The target was a cyanobacterial (Cyanophyceae) DUF2283 domain-containing protein, possibly represented here by a single domain. Its binding site lay mainly on β-strands and adjoining loops, where acidic side chains mingled with hydrophobic ones.

Target sequence: MDNLKIYHDQQAKTLTIWFDDPQKEFLVDEVEENLSLIKDQQGNIIGIERLNYLGTKLDASKVEFVDF

Starting antibody Fv: VH: QVQLVQSGAEVKKPGSSVKVSCKASGGTSYRLVIGWVRQAPGQGLEWVGSVILYDGETNYARKFQGRVTITADKSSNIAYMELTSLRFEDTAVYYCARLTRRSNWPPGRGPVYGIIVWGQGTTVTVSS VL: QSALTQPPSASGSPGQSVTISCTGTYNDVGDLDYVSWYQQHAGKVPKLMIFEASKRPSGVPDRFSGSKSGNTASLTVSGLQAEDEADYYCSSSVNGAISLVFGGGTKLTVL

A model of the two together, with the target as the first chain:
């Protein structure tokens, strides 16, 4: 299927993880400080967005994959 | 889903003030953005201003600066719009609206907003 | 004077298509990729018909469509029906602010 999409907008300081097609975005619902849920028209969560993300530029060598 | 319920109709004299309330209920978000739009009889939609309920941060349309005050009570999820020095041309239906932003926007521009929920409207009539 | 310009009126016969334009001022209006369109029947609350220039909310008939080209967004109503008679407004975000601008509105008459 599709790759896991992780968007880092360095100007906006946001990090977004997508669980579905970004084109389905209808509503960005900020539910906690610095945390938004991205929802489609049916209210399904299709992404999460971290606001005020202060991490450095994404670097695949600094990503840890852990399977349990 | 968030619902917006506004206070009832008002009849006011020229030179007085009006304060309209907008209560947000249902799936309440942490950072709820409420906008205000008015419509005079037979006229188009006109932006008045906005408030972020969490911190009370506002933005006013230039036309209304100096006469409008938009406030928020985050503990009750109520936004208020007060318009002072009322004139006959302020007779209008005043809508509150919930705004959402896009998760992305054009480089160099900042967030892009749109209205997803409208309140039922509050009729304000200014007459002698 | 609005930063979004719409024709004041439009008309068509049942079954025909009508297109309503919304032309932005280059420097004052946000990207027209994020234009919204609202339908308002007399005495009613506006209803969202199109968002993000071309996307249709659930429950809006597919005979309503939106597009953009250059500095102009368009709402097209195909298969025109009597209940489509209403006022139509475009709206866009103002750069750098939590602020919107509306077009002047178009009264659509079904002949």
């Amino acid at each position: 299927m599709d790759n896991l999409k992780i968007y880092h907008d360095q100007q906006a300081k946001t990090l977004t993880i997508w669980f579905d097609d970004p084109q389905k975005e209808f509503l960005v619902d900020e539910v906690e400080e610095n945390l938004s849920l991205i929802k489609d028209q049916q209210g399904n969560i299709i992404g999460i967005e971290r606001l005020n993300y202060l991490g450095t530029k994404l670097d695949a060598s600094k990503v840890e994959f852990v399977d349990f | 889903q968030v619902q917006l319920v506004q206070s009832g109709a008002e009849v006011k004299k020229p030179g007085s003030s009006v304060k309209v309330s907008c209560k947000a209920s249902g799936g309440t978000s942490y950072r709820l953005v409420i906008g205000w739009v008015r419509q005079a009889p037979g006229q188009g939609l006109e932006w008045v201003g906005s408030v972020i309920l969490y911190d009370g941060e506002t933005n006013y349309a230039r036309k209304f600066q100096g006469r409008v005050t938009i406030t928020a009570d985050k503990s009750s999820n109520i936004a208020y719009m007060e318009l002072t020095s009322l004139r006959f041309e302020d007779t209008a239906v005043y809508y509150c609206a919930r705004l959402t932003r896009r998760s992305n926007w054009p480089p160099g521009r900042g967030p892009v907003y749109g209205i997803i929920v409208w309140g039922q409207g509050t009729t304000v009539t200014v007459s002698s | 004077q609005s930063a979004l310009t719409q024709p004041p009126s439009a008309s068509g016969s049942p079954g025909q298509s009508v297109t309503i334009s919304c032309t932005g001022t280059y420097n004052d209006v946000g990207d027209l990729d994020y234009v919204s369109w609202y339908q308002q029947h007399a005495g009613k609350v506006p209803k969202l018909m199109i968002f993000e220039a071309s996307k249709r909310p659930s429950g809006v008939p597919d005979r309503f469509s939106g597009s953009k080209s250059g500095n102009t967004a368009s709402l097209t109503v195909s298969g025109l029906q009597a209940e489509d008679e209403a006022d139509y407004y475009c709206s866009s975000s103002v750069n750098g602010a939590i602020s919107l601008v509306f077009g002047g509105g178009t009264k659509l008459t079904v002949l």

Residues were numbered sequentially along each chain, not by an antibody scheme. All structures and effects on binding were computed, and none was measured at the bench. Each candidate was made from, and compared with, the best design so far, called the template.

The first candidate combined heavy-chain Arg101Tyr, Arg102Lys, Ser103His and Ile116Phe, and was predicted to bind far worse. No reliable complex emerged. In the template, heavy-chain Arg101 paired with target Glu49 and Ser103 hydrogen-bonded to target Glu25, so these changes may have stripped CDR-H3 of its anchors.

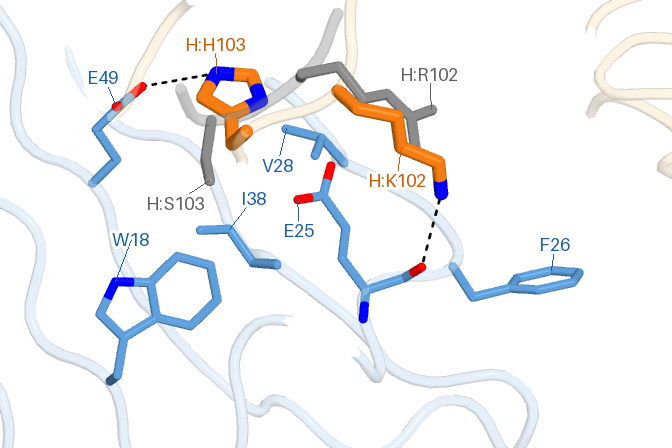
Heavy-chain Ser103His and Arg102Lys near target Glu25, Phe26 and Ile38, with old side chains gray, new ones orange and target residues blue. The close-ups each come from a single predicted structure, whose polar contacts are dashed; the text follows the consensus of the predictions, so the two can differ.

With heavy-chain Gly114Arg and Ile116Val, the modelled interface improved greatly. Glycine had made no lasting contact, whereas arginine lay against target Phe26 and hydrogen-bonded to its backbone, a job suited to a long side chain with a polar tip. Valine kept the contact with target Leu27 and also reached Phe26. This candidate became the template.

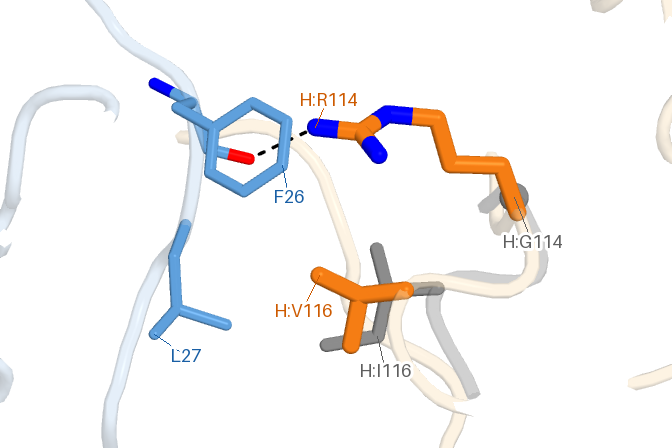
Heavy-chain Ile116Val and Gly114Arg beside target Phe26 and Leu27.

Heavy-chain Ser29Lys with Thr100Tyr scored below the template. Lysine gave up serine's hydrogen bond to target Asp29, and tyrosine lost threonine's bond to the target Val28 backbone. Heavy-chain Arg114 also stopped packing on target Phe26, suggesting that the larger ring disturbed its surroundings.

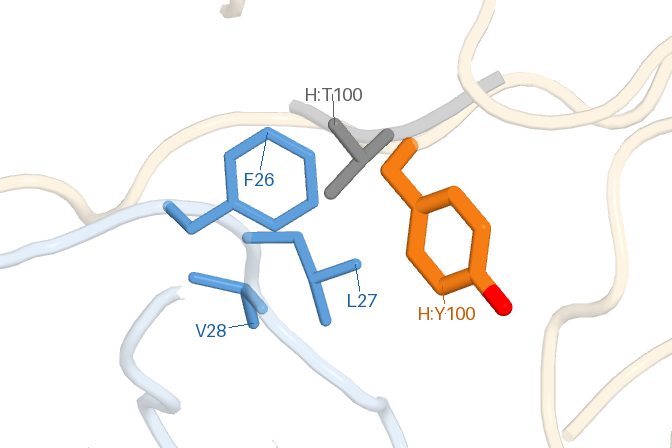
Heavy-chain Thr100Tyr beside target Phe26, Leu27 and Val28.

Predicted binding was reduced by heavy-chain Tyr30Arg and Arg31Phe together with light-chain Phe51Ala and Arg56Pro. The new arginine formed a salt bridge with target Glu32 but covered less of the Glu30–Glu33 stretch than tyrosine had. Alanine was too short to replace phenylalanine against target Phe26.

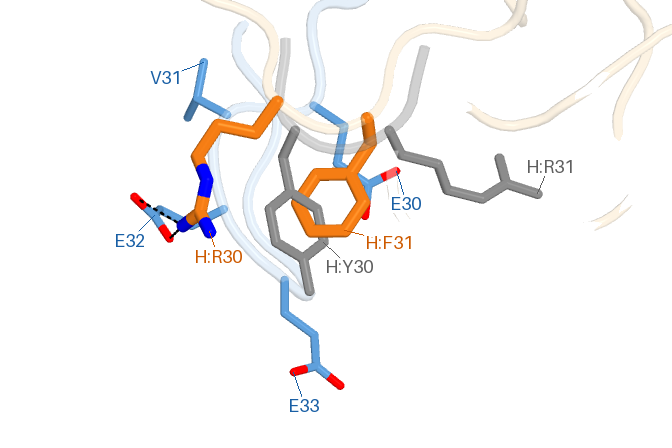
Heavy-chain Tyr30Arg and Arg31Phe along target Glu30 to Glu33.

The modelled interface deteriorated sharply with heavy-chain Asn104Arg and Arg114Pro. Asparagine's hydrogen bonds to target Asp9 and Thr14 disappeared, and proline, which cannot donate a hydrogen bond, lost hold of target Phe26.

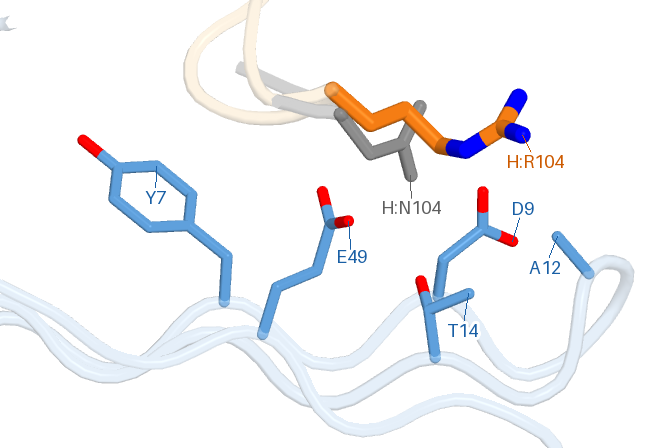
Heavy-chain Asn104Arg near target Asp9, Thr14 and Glu49.

A candidate carrying heavy-chain Asn104His and light-chain Pro57Ala was predicted to bind better. Histidine kept a hydrogen bond to target Asp9 and rested its ring against that residue, although the bonds to target Thr14 and Glu49 were lost. Alanine, like proline, only grazed target Gln41, while light-chain Leu48 now met target Phe26. The source of the gain was uncertain, and both changes were carried forward.

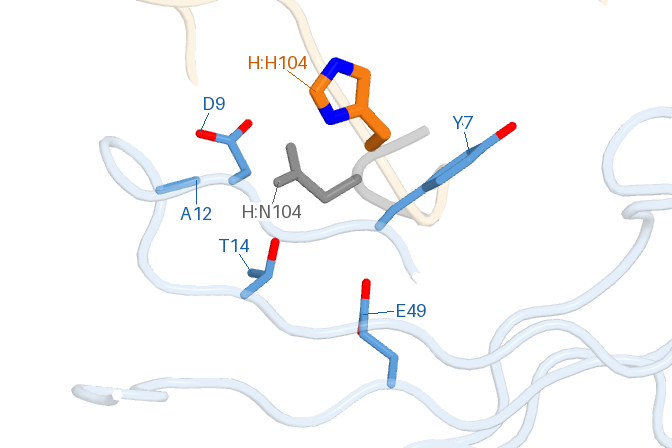
Heavy-chain Asn104His near target Tyr7, Asp9 and Thr14.

Heavy-chain Arg31Lys, His104Arg and Arg114Gly, with light-chain Ala57Pro, scored far below the template. Lysine lost the salt bridge to target Glu30, the new arginine left target Asp9 for Thr14 and Glu49, and glycine could not reach target Phe26.

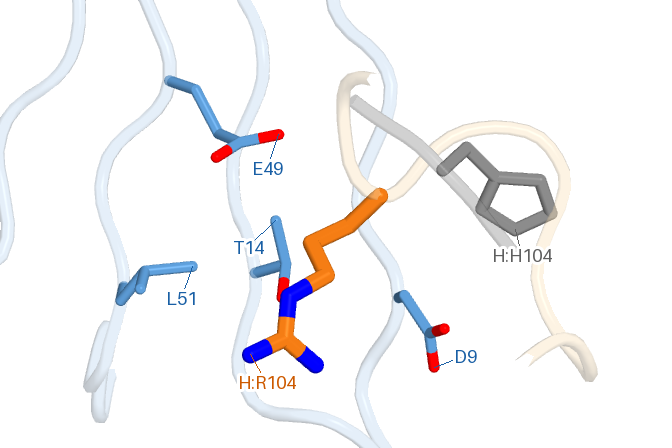
Heavy-chain His104Arg near target Asp9, Thr14 and Glu49.

Predicted binding fell steeply with heavy-chain Arg98Ile and His104Arg. Isoleucine could not replace the salt bridge to target Asp29, and the new arginine found no stable partner. Heavy-chain Ser103 also parted from target Glu25 and Ile38, suggesting a wider disturbance of the loop.

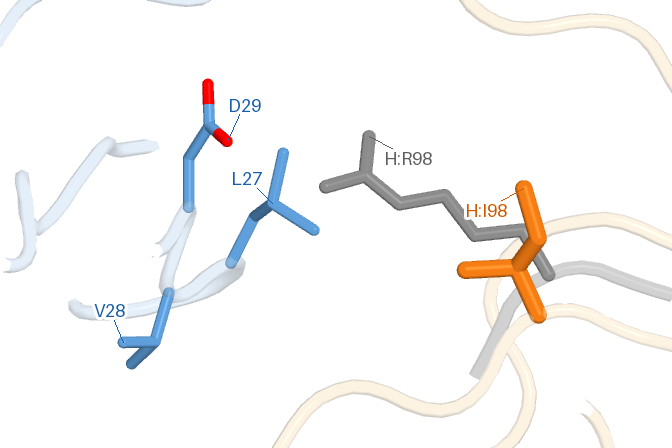
Heavy-chain Arg98Ile near target Leu27, Val28 and Asp29.

Heavy-chain Ser29Lys with light-chain Arg56Glu left predicted binding essentially unchanged. Serine's hydrogen bonds to target Asp29 and Glu30 appeared dispensable, which pointed to Thr100Tyr as the likelier cause of the earlier decline. Light-chain position 56 bound target Gln41 through its backbone, which probably explained why it tolerated a charge reversal. The template was retained.

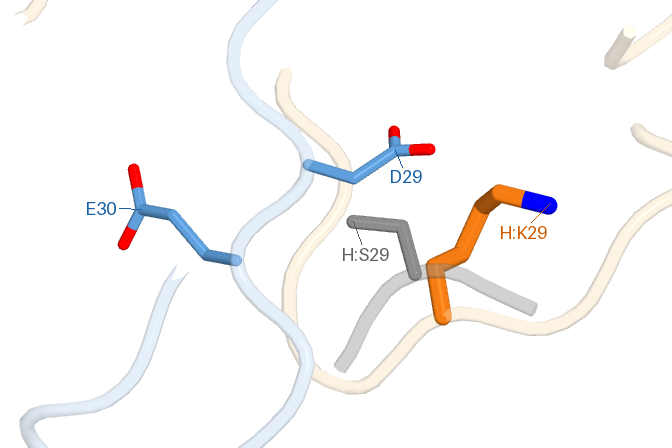
Heavy-chain Ser29Lys beside target Asp29 and Glu30.

The light-chain pair Phe51Ile and Ser58Gly was predicted to bind worse. Isoleucine still touched target Phe26, and glycine kept the backbone bond to target Gln41, but neither packed against Gln41 as its predecessor had. Hydrophobicity alone was perhaps no substitute for a broad ring.

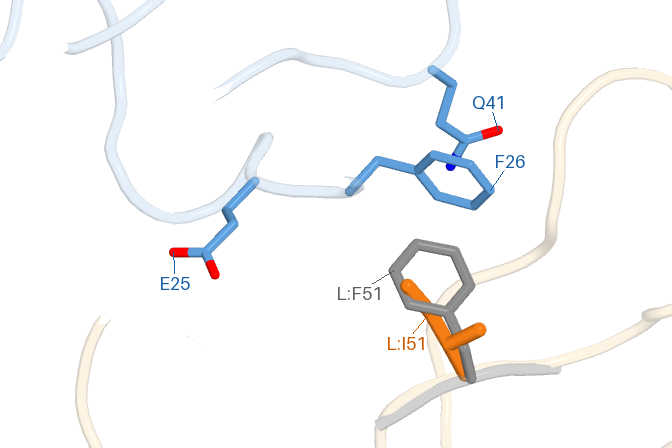
Light-chain Phe51Ile near target Phe26 and Gln41.

The modelled interface improved with heavy-chain Arg31Lys, Val33Ile, Trp105Tyr and Val112Pro. Lysine traded the salt bridge with target Glu30 for a bond between backbones. Elsewhere, heavy-chain Arg102 paired with target Glu25, and heavy-chain His104 lost its bond to target Asp9 but settled against Tyr7. The other changed residues made little or no contact and may have acted through loop shape. None could be credited alone, and all four entered the template.

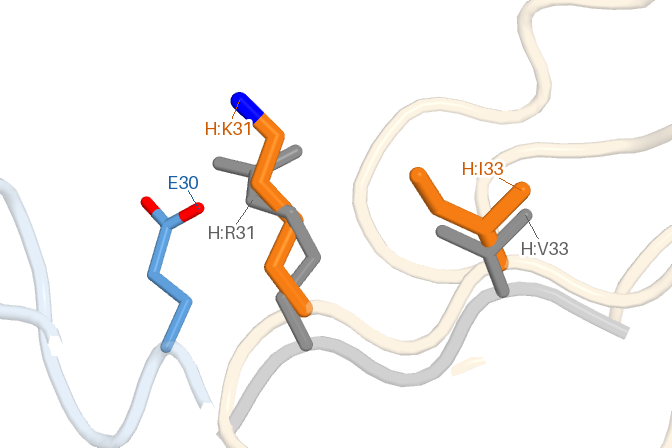
Heavy-chain Arg31Lys and Val33Ile near target Glu30.

Heavy-chain His104Tyr with Pro107Leu scored level with the template. Histidine had rested on target Tyr7 and Thr16, whereas tyrosine reached target Tyr7, Trp18, Pro22 and Gln23, and leucine leaned on target Gln11. The contacts did not explain why this wider reach brought no gain.

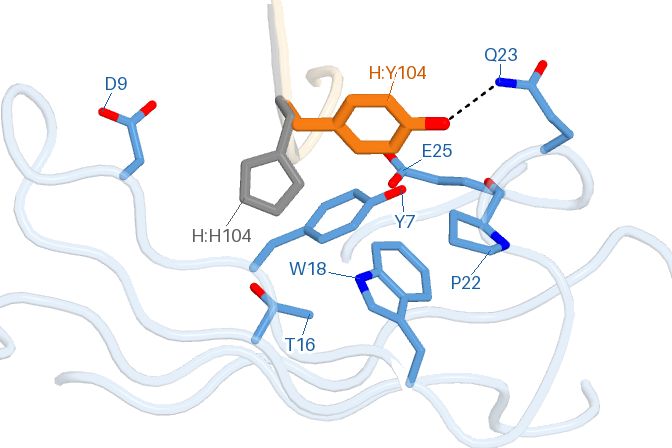
Heavy-chain His104Tyr among target Tyr7, Trp18, Pro22 and Gln23.

Heavy-chain Arg98Ser and Arg101Asp were together predicted to bind far worse, and no dependable pose was found. The arginines had formed salt bridges with target Asp29 and Glu49, respectively. Removing both and adding a carboxylate probably set the loop against this acidic surface.

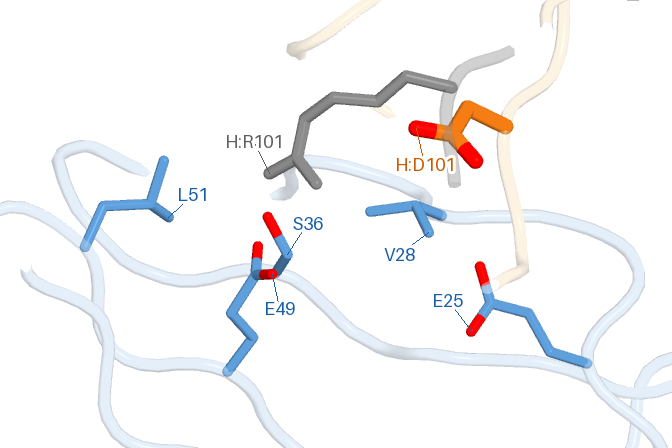
Heavy-chain Arg101Asp, overlaid on the template's pose, near target Glu25, Val28 and Glu49.

Predicted binding held steady with heavy-chain Arg102Lys and Val116Ile, which were not adopted. Lysine preserved the salt bridge to target Glu25, and isoleucine covered target Phe26 and Leu27 as valine had. This suggested that the earlier large gain had come mainly from heavy-chain Arg114.

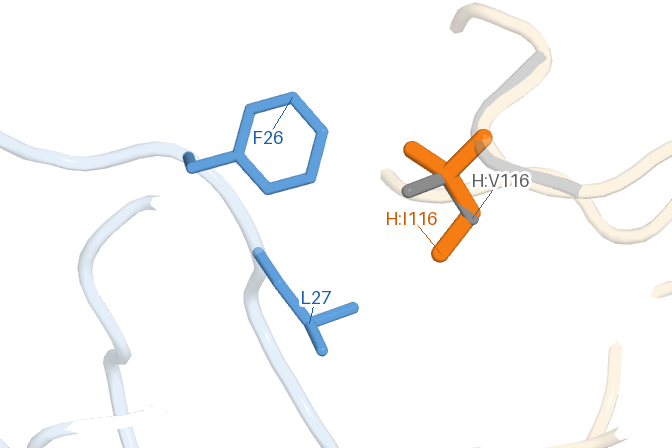
Heavy-chain Val116Ile beside target Phe26 and Leu27.

Heavy-chain Tyr30His with His104Phe also scored about the same as the template and was set aside. Histidine reproduced tyrosine's contacts along target Glu30–Glu33, while phenylalanine kept target Tyr7 and exchanged Thr16 for Trp18 and Pro22. Both positions seemed to accept different flat rings.

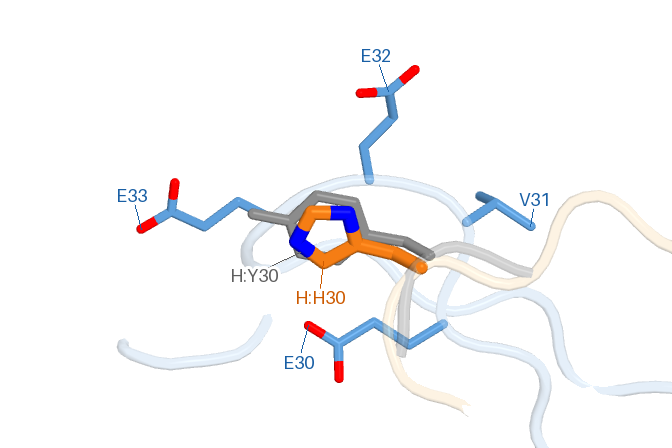
Heavy-chain Tyr30His along target Glu30 to Glu33.

A large deterioration of the modelled interface followed heavy-chain Tyr30Lys with light-chain Phe51Ser. Like arginine before it, lysine paired with target Glu32 but lost packing on Glu30 and Glu33. Serine abandoned target Phe26 and Gln41. The new salt bridge apparently could not offset the removal of both rings.

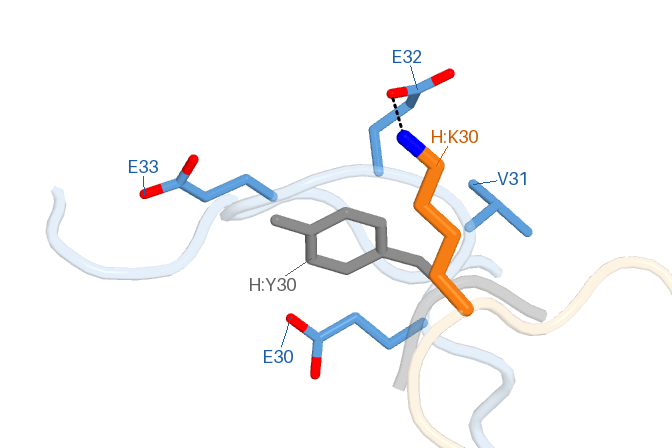
Heavy-chain Tyr30Lys along target Glu30 to Glu33.

The candidate with heavy-chain Ser103Arg and Arg114Glu scored far below the template. Replacing serine brought salt bridges to target Glu25 and Glu49, but heavy-chain Arg102 lost its own bridge to Glu25, perhaps through competition. Glutamate failed to engage target Phe26, as proline and glycine had failed at that position.

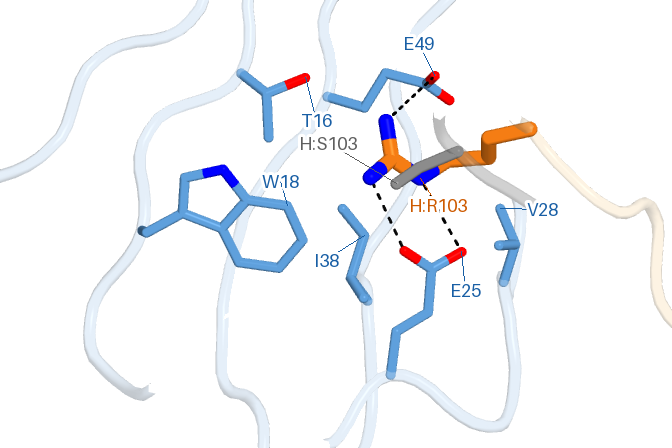
Heavy-chain Ser103Arg among target Trp18, Glu25, Ile38 and Glu49.

Predicted binding was greatly reduced by heavy-chain Lys31Arg and Thr100Lys. The antibody shifted on the target, losing threonine's bond to the target Val28 backbone, the backbone pairing with target Glu30 and the salt bridge to target Asp29. Because earlier templates had accommodated arginine at heavy-chain position 31, the long lysine at position 100 was the likelier cause.

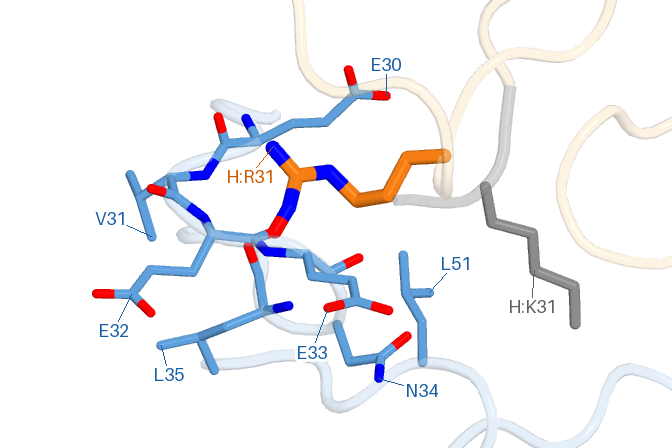
Heavy-chain Lys31Arg, with the template overlaid on the new pose, near target Glu30 and Leu51.

The best design overall therefore carried heavy-chain Arg31Lys, Val33Ile, Asn104His, Trp105Tyr, Val112Pro, Gly114Arg and Ile116Val, with light-chain Pro57Ala. It was predicted to bind far better than the starting antibody, through a confidently modelled interface.

Final sequence: VH: QVQLVQSGAEVKKPGSSVKVSCKASGGTSYKLIIGWVRQAPGQGLEWVGSVILYDGETNYARKFQGRVTITADKSSNIAYMELTSLRFEDTAVYYCARLTRRSHYPPGRGPPYRIVVWGQGTTVTVSS VL: QSALTQPPSASGSPGQSVTISCTGTYNDVGDLDYVSWYQQHAGKVPKLMIFEASKRASGVPDRFSGSKSGNTASLTVSGLQAEDEADYYCSSSVNGAISLVFGGGTKLTVL

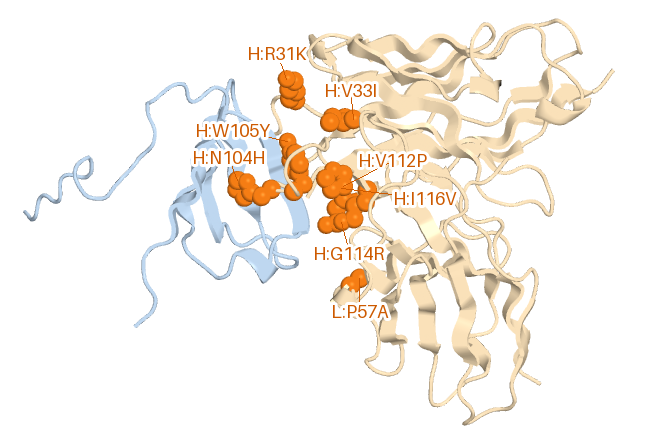
The whole final complex, with the target pale blue, the antibody pale orange and side chains that differ from the start as orange spheres.

The predictions favored a binder that enclosed target Phe26 and Leu27, using arginine at heavy-chain position 114, valine or isoleucine at heavy-chain 116 and phenylalanine at light-chain 51. Around this patch, they favored heavy-chain Arg98 opposite target Asp29, Arg101 opposite target Glu49, and arginine or lysine at 102 opposite target Glu25. Small hydroxyl side chains suited heavy-chain 100 and 103, which bonded to the target Val28 backbone and Glu25, respectively. Flat rings suited heavy-chain 30, along target Glu30–Glu33, and heavy-chain 104, against target Tyr7.

Most of these preferences were inferred from combined changes. Within that limit, the predictions argued against removing the anchoring arginines, shrinking light-chain Phe51 or enlarging heavy-chain 100 and 103. Acidic as the target was, they also discouraged adding positive charge indiscriminately: every candidate with arginine or lysine at heavy-chain 30, 100, 103 or 104 scored below its template.